# Designing a Minibinder for a Chloroflexota Response Regulatory Domain

Our target is a response regulatory domain-containing protein from Chloroflexota. Its site is largely helical, with a hydrophobic surface, several acidic side chains and an adjoining loop.

Target sequence: MIWFLPDLSKQQTISRLVLYTDNMVSIHASGWHGGRLMTWLIAEDEADIRGLIAMMFQVWGHQPLIFENGQAVWDWLDKVENKSYDGPLPELVLMDIRMPGKRGNEIANRMRSLASLKNCPIVLMTAYALSEAEQTQMKNNDGVDQILTKPLPDFEELRSLLHNIHRQAQTTA

Starting binder, 74 residues with three helices: MSEKEVHAKLVALSKALMDLFNLIKDEEKKDEEAEEFFKEASKYLDKQGLSEDQKDYVISKLRMFFSGMKKLKL

Co-folded model of the target and the binder:
């Protein structure tokens, strides 16, 4: 049963949340969500947003694979392609469209050409509203599964959205 | 304390901070509430036996997480 927060003082509320941490990890993260350890990729050039998303992945029970810009992702793809990368491959990708170096849709296009990554769901983020034609082009020509406009949905909505996309990719693969 | 145990506490506290962030409706009050959270988290970590360096690391990561949540909501 999810606990109820009556008219507690500010200090009592904060103290209760902090004390709850050991119990929350045991109750909510372990078995209820049914998750195995997965690797999810985040590429974002703003450090605070990159750190937020990486921690969100960890709170959801996933290992983040973190890149600071599109060129770093592109260089990593070189290692995947030439088989010199020996880490886990991501099972979901979340990245900005506009980053220094390669753009997110260019990265998506290249991932579709690599056998080991071609079925990985790819979600792009944008600060700008894209026209329907632009979205359609990225989905059809670059293999992008979903495009999210910033500001992103709240934490629970984002969690549901990304896990649903991952689940749908599992049933079609 | 081991890196694994420190990380588990960081993840658990990050969840708690996110829950607090979502409870506070007044965006301008979120900074004030977060500072109180960091003080309480510091007290909790002292009782858990982290070294000062480990505590500083965890608090620093919590502050970055809070800053990211603010920017994402914008």
């Amino acid at each position: 049963m999810i606990w109820f927060l009556p008219d507690l003082s500010k200090q009592q509320t904060i103290s209760r949340l902090v004390l709850y941490t050991d119990n929350m990890v045991s109750i909510h993260a372990s078995g209820w969500h049914g998750g195995r350890l997965m690797t999810w990729l985040i590429a974002e050039d703003e450090a605070d947003i990159r750190g937020l998303i990486a921690m969100m992945f960890q709170v959801w029970g996933h290992q983040p694979l973190i890149f600071e810009n599109g060129q770093a992702v592109w260089d990593w793809l070189d290692k995947v392609e030439n088989k010199s990368y020996d880490g886990p491959l991501p099972e979901l990708v979340l990245m900005d469209i506009r980053m220094p170096g390669k753009r997110g849709n260019e990265i998506a296009n290249r991932m579709r050409s690599l056998a080991s990554l071609k079925n990985c769901p790819i979600v792009l983020m944008t600060a700008y509203a894209l026209s329907e034609a632009e979205q359609t082009q990225m989905k059809n020509n670059d293999g992008v599964d979903q495009i999210l406009t910033k500001p992103l949905p709240d934490f629970e909505e984002l969690r549901s959205l990304l896990h649903n996309i991952h689940r749908q990719a599992q049933t079609t693969a | 304390m081991s890196e694994k145990e420190v990380h588990a506490k960081l993840v658990a506290l990050s969840k708690a901070l996110m829950d607090l962030f979502n409870l506070i409706k007044d965006e301008e009050k979120k900074d004030e509430e977060a500072e109180e959270f960091f003080k309480e988290a510091s007290k909790y970590l002292d009782k858990q036996g982290l070294s000062e360096d480990q505590k500083d690391y965890v608090i620093s990561k919590l502050r970055m997480f809070f800053s990211g949540m603010k920017k994402l909501k914008l």

Every structure and outcome here is computed, with no binding experiment behind it. Each mutant makes replacements in the binder and is compared with the reference, the best design so far.

## 1. Leu13→Arg/Met69→Arg

Q: Binder Leu13 rests on target Thr21, and binder Met69 on target Leu52. Would you call Leu13→Arg/Met69→Arg favourable?

A: No, it is predicted to be strongly unfavourable. No reliable bound arrangement emerges. Burying charge is a plausible cause, though neither arginine can be singled out.

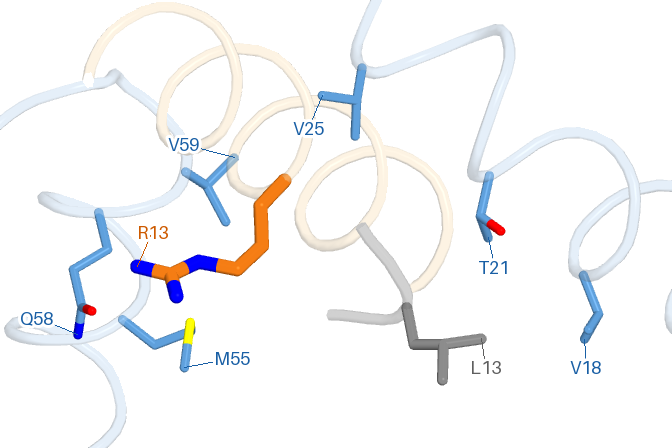
Leu13→Arg overlaid on the reference pose, with the old side chain gray, the new one orange, and target residues including Thr21 and Met55 blue. Only one of the repeated predictions is pictured each time, with dashes for its possible hydrogen bonds; the discussion ignores those that don't recur across predictions.

## 2. Ser67→Ala

Q: Ser67, in binder helix 3, hydrogen-bonds to target Asp48. Is Ser67→Ala an upgrade?

A: No, the prediction is a sideways move, and serine stays. Alanine makes no lasting contact, while binder Ala12 gains target Val25. The hydrogen bond seems dispensable, perhaps because water can satisfy the aspartate instead.

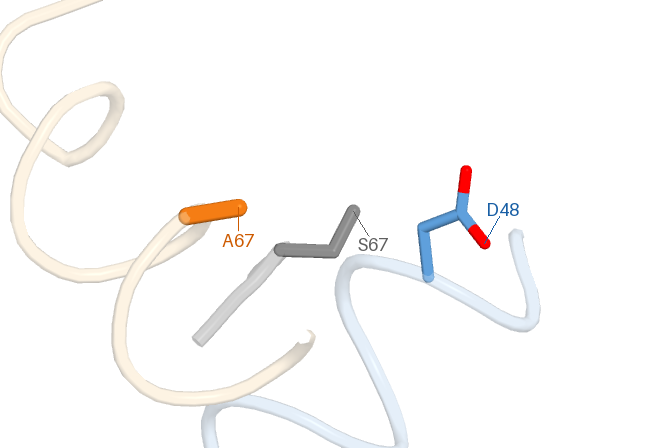
Ser67→Ala beside target Asp48.

## 3. Leu23→Glu

Q: Leu23, in binder helix 1, has no consistent target partner. Does Leu23→Glu compromise binding?

A: No, it is a large predicted improvement and becomes the reference. Glutamate has no consistent partner either, but the binder shifts: its Val11 and Met18 gain target Met55, and Met18 also reaches target Met56. Binder Leu72 leaves target Leu52. The benefit appears indirect, possibly through better seating of helix 1.

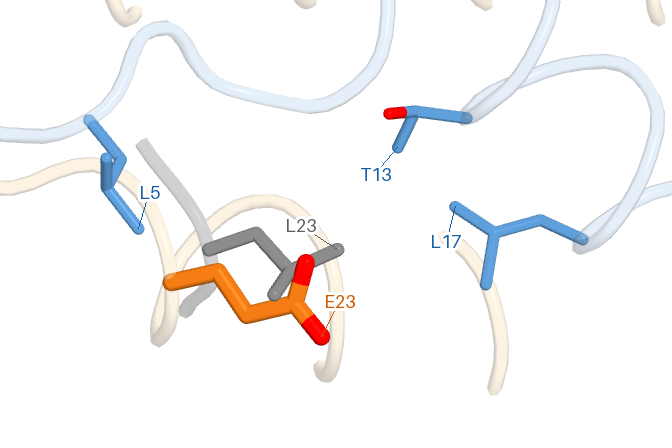
Leu23→Glu with target Leu5, Thr13 and Leu17.

## 4. Glu33→Ile/Lys71→Arg

Q: Binder Glu33 forms a salt bridge with target Lys10; binder Lys71 forms one with target Asp48 and lies against Ile49. Is Glu33→Ile/Lys71→Arg a favourable change?

A: No, it is computed to be very unfavourable. Isoleucine touches Lys10 without pairing charges, while arginine bridges target Glu46 and Asp48. The binder moves, and its Val11 and Met18 lose target Met55, which may outweigh arginine's extra bridge.

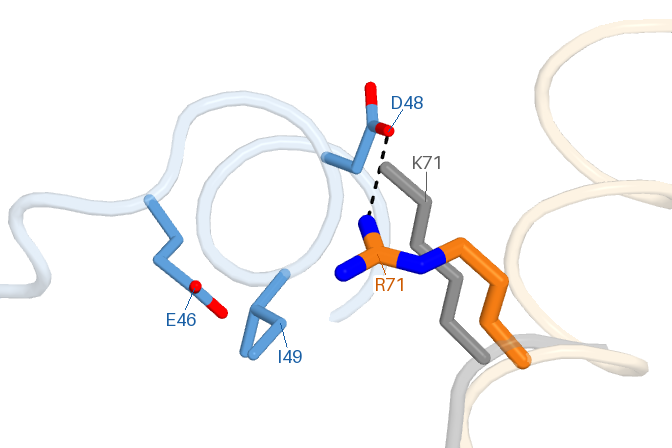
Lys71→Arg with target Glu46, Asp48 and Ile49.

## 5. Leu74→Phe

Q: The binder's last residue, Leu74, nestles against target Met56 and Leu152. Is Leu74→Phe an upgrade over the reference?

A: No, it is a steep predicted downgrade. Phenylalanine finds no stable contact, and binder Met18 loses target Met55 and Met56. The ring may be too bulky for this spot.

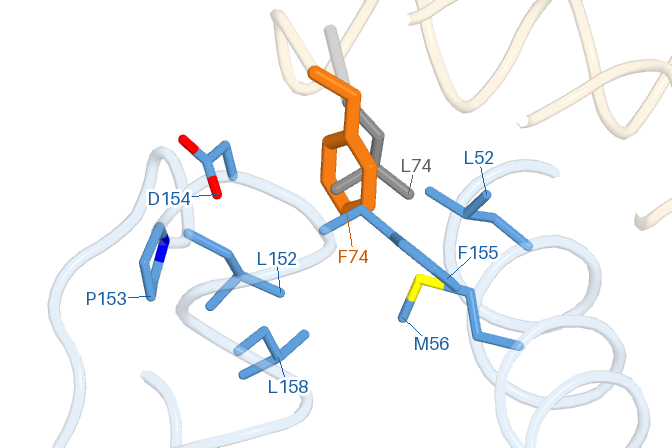
Leu74→Phe with target residues including Met56, Leu152 and Phe155.

## 6. Glu36→Asp/Tyr44→Glu

Q: In binder helix 2, Glu36 touches target Lys10 and Tyr44 covers target Val18. Does Glu36→Asp/Tyr44→Glu compromise binding?

A: Yes, severely, according to the prediction. Aspartate loses contact, and glutamate only grazes target Val18 and Thr21. Shorter reach and a charge beside valine could both contribute.

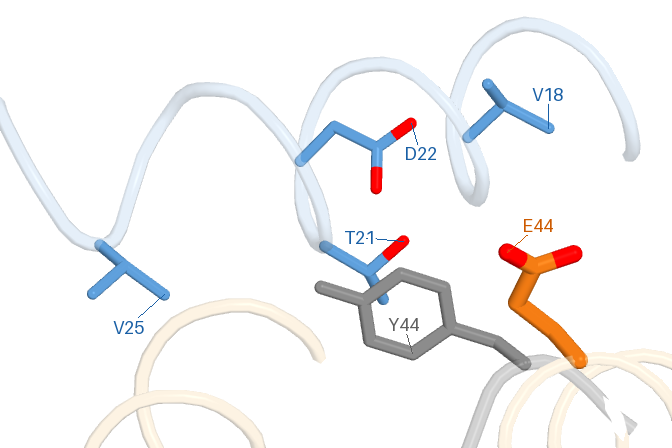
Tyr44→Glu with target Val18, Thr21, Asp22 and Val25.

## 7. Phe65→Ala

Q: Phe65, in binder helix 3, lies across target Gly51, Leu52 and Met55. Could you say whether Phe65→Ala is favourable?

A: It is predicted to be highly unfavourable. Alanine merely brushes Leu52, and binder Leu72 loses its backbone hydrogen bond to target Leu152. Glycine leaves a hollow on a helix, which the ring probably fills and a methyl group cannot.

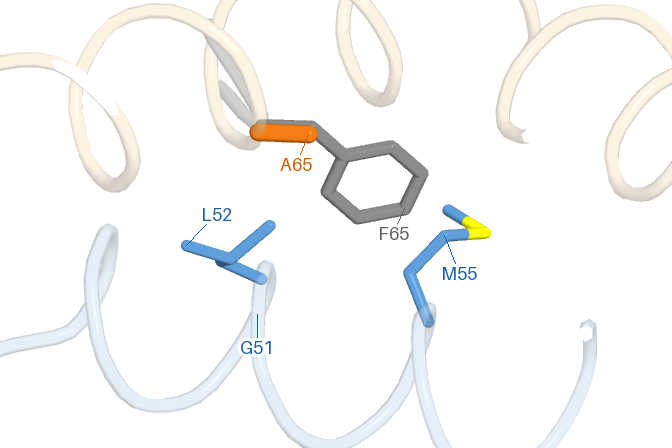
Phe65→Ala with target Gly51, Leu52 and Met55.

## 8. Glu23→Asp

Q: Binder Glu23 makes no persistent target contact. Is Glu23→Asp an upgrade?

A: No, it is modelled as a major downgrade. Aspartate also lacks a partner, and the binder repositions, its Val11 leaving target Met55 and Val59. Negative charge alone seems insufficient, though direct contacts do not explain why one methylene matters.

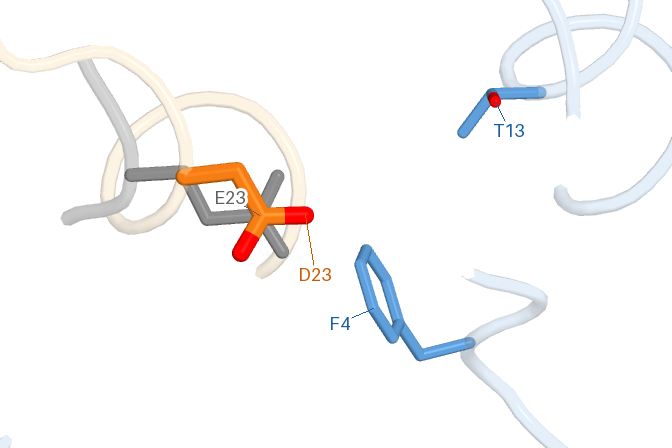
Glu23→Asp with target Phe4 and Thr13.

## 9. Leu13→Tyr/Leu74→Val

Q: Binder Leu13 now has no regular partner, while binder Leu74 meets target Met56 and Leu152. Does Leu13→Tyr/Leu74→Val compromise binding?

A: Yes, predicted binding suffers greatly. Tyrosine reaches target Leu17 and Thr21, but valine only skims target Pro151, and binder Leu72 loses target Ile53. Either replacement could be responsible.

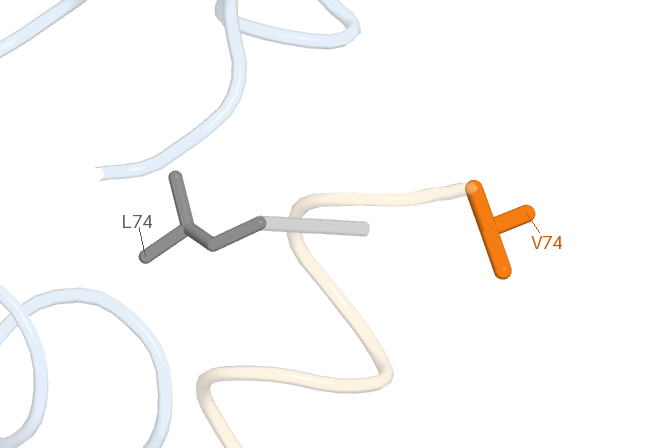
Leu74→Val, with the old binder overlaid on the new pose and no target residue near enough to draw.

## 10. Lys71→His/Lys73→Leu

Q: Binder Lys71 pairs with target Asp48 and touches Ile49; binder Lys73 leans on target Pro151. Would you judge Lys71→His/Lys73→Leu favourable?

A: No, the prediction is sharply unfavourable. Histidine holds no contact, leucine hardly reaches target Leu152 through Asp154, and the binder shifts. A shorter, mostly neutral histidine probably cannot replace the salt bridge, although this mutant does not isolate that effect.

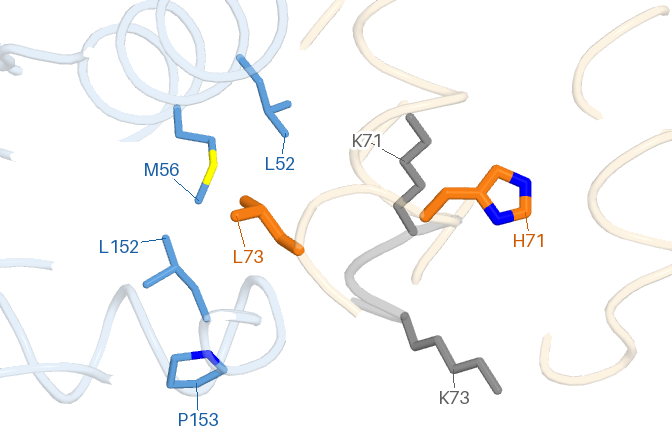
Lys71→His/Lys73→Leu, with the old binder overlaid on the new pose, beside target Leu52, Met56, Leu152 and Pro153.

## 11. Lys73→Met/Leu74→Asn

Q: Binder Lys73 touches target Pro151, and binder Leu74 touches target Met56 and Leu152. Is Lys73→Met/Leu74→Asn an upgrade?

A: Yes, it is a predicted upgrade, and both replacements join Glu23 in the reference. Methionine settles on target Phe155, while asparagine just brushes Pro151. A flexible hydrophobic chain against the aromatic ring may compensate for leucine's lost packing.

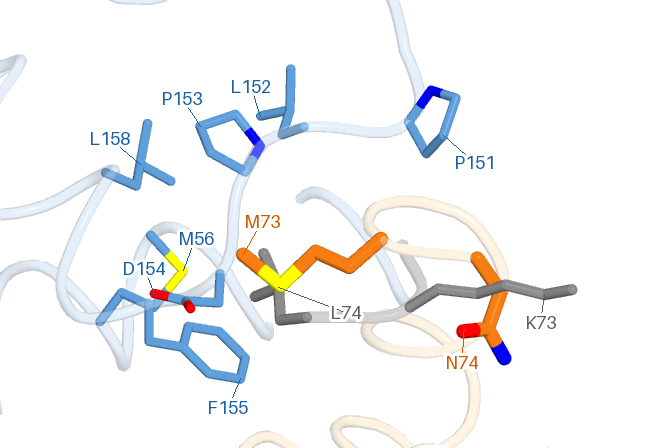
Lys73→Met/Leu74→Asn with target residues including Met56, Pro151 and Phe155.

## 12. Ser14→His

Q: Ser14, in binder helix 1, sits against target Met55. Does Ser14→His compromise binding?

A: Yes, the computed loss is large. Histidine still touches Met55, but binder Val11 no longer does, and helix 1 gains contacts with target Tyr20 and Met24. The ring likely crowds a closely fitted spot.

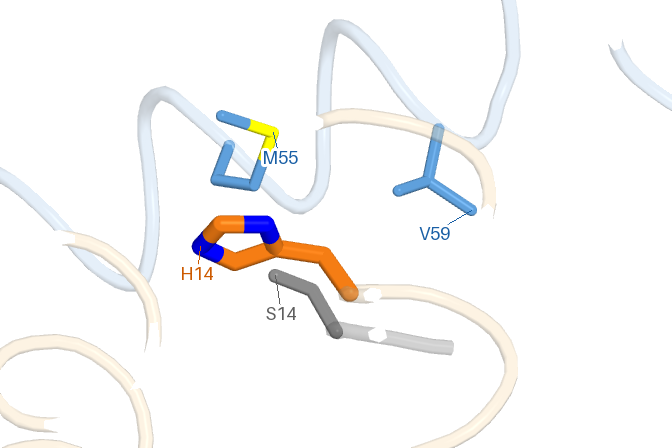
Ser14→His with target Met55 and Val59.

## 13. Ala12→Lys/Asn22→Asp

Q: Binder Ala12 touches target Val18 and Thr21. Binder Asn22 rests on target Asp154 and Phe155, hydrogen-bonding to the latter's backbone. Is Ala12→Lys/Asn22→Asp favourable?

A: Yes, it is predicted to be favourable, and both replacements enter the reference. Lysine lies along target Asp22 and Val25. The new aspartate keeps asparagine's contacts and adds a hydrogen bond to the backbone of target Glu156. Backbone NH groups suit a carboxylate, perhaps offsetting repulsion from Asp154, but the credit cannot be divided between the replacements.

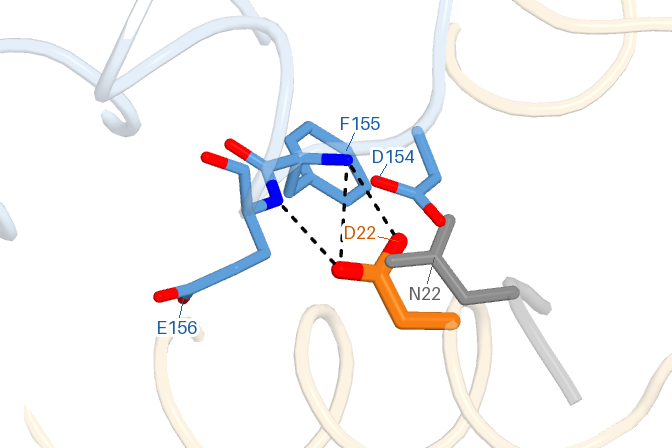
Asn22→Asp with target Asp154, Phe155 and Glu156.

## 14. Leu72→Phe

Q: Leu72, in binder helix 3, contacts target Ile53, Lys150 and Leu152, sharing a backbone hydrogen bond with Leu152. Is Leu72→Phe an upgrade?

A: No, it is a predicted downgrade. Phenylalanine keeps the bond and adds target Ile49, Leu52 and Met125 while losing Lys150. These broader contacts do not explain the decline.

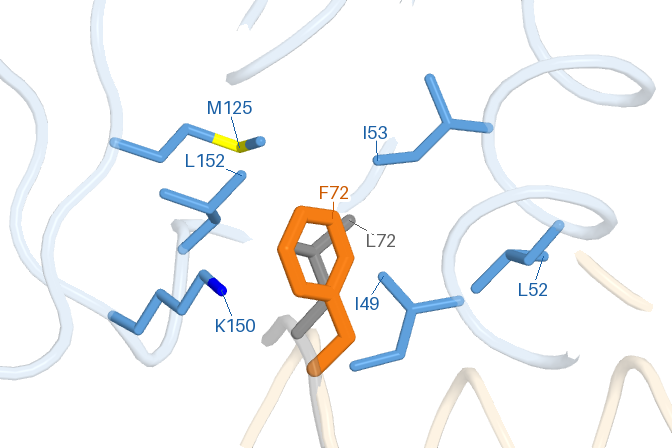
Leu72→Phe with target residues including Ile53, Met125 and Leu152.

## 15. His7→Gln

Q: His7, early in binder helix 1, hydrogen-bonds to target Gln58. Does His7→Gln compromise binding?

A: No, it is expected to roughly match the reference, which keeps histidine. Glutamine also bonds to Gln58, suggesting that either polar side chain serves.

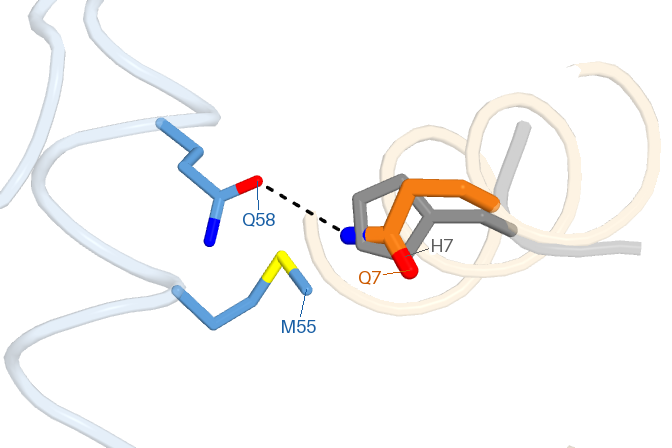
His7→Gln with target Met55 and Gln58.

## What the target wants

The best design carries Ala12→Lys/Asn22→Asp/Leu23→Glu/Lys73→Met/Leu74→Asn and is predicted to bind far better than the start.

Final sequence: MSEKEVHAKLVKLSKALMDLFDEIKDEEKKDEEAEEFFKEASKYLDKQGLSEDQKDYVISKLRMFFSGMKKLMN

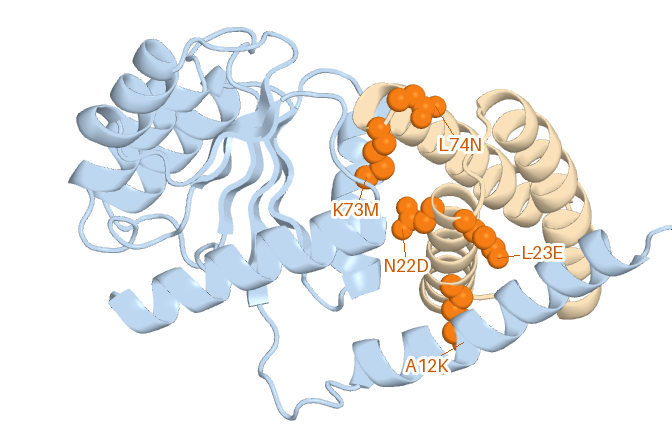
The final complex, with the target pale blue, the binder pale orange and the replaced side chains as orange spheres.

The predictions favour hydrophobic coverage of target Leu52, Met55, Met56, Val59 and Phe155, supplied by binder residues including Val11, Met18 and aromatic Phe65. They prefer small serine at binder position 14 and leucine at 72, whose backbone bonds to the target loop. Binder Met73 and Asn74 are favoured as a pair.

Among the binder's charged residues, they favour Glu23 over leucine or aspartate, Lys12 together with Asp22, and keeping Lys71 facing target Glu46 and Asp48, although Lys71 is only ever replaced alongside another residue. Binder position 7 tolerates glutamine, and 67 tolerates alanine.

They argue against removing the binder's ring at 65 or adding rings at 14, 72 or 74. They also disfavour arginines at 13 and 69 together, and aspartate at 36 combined with glutamate at 44.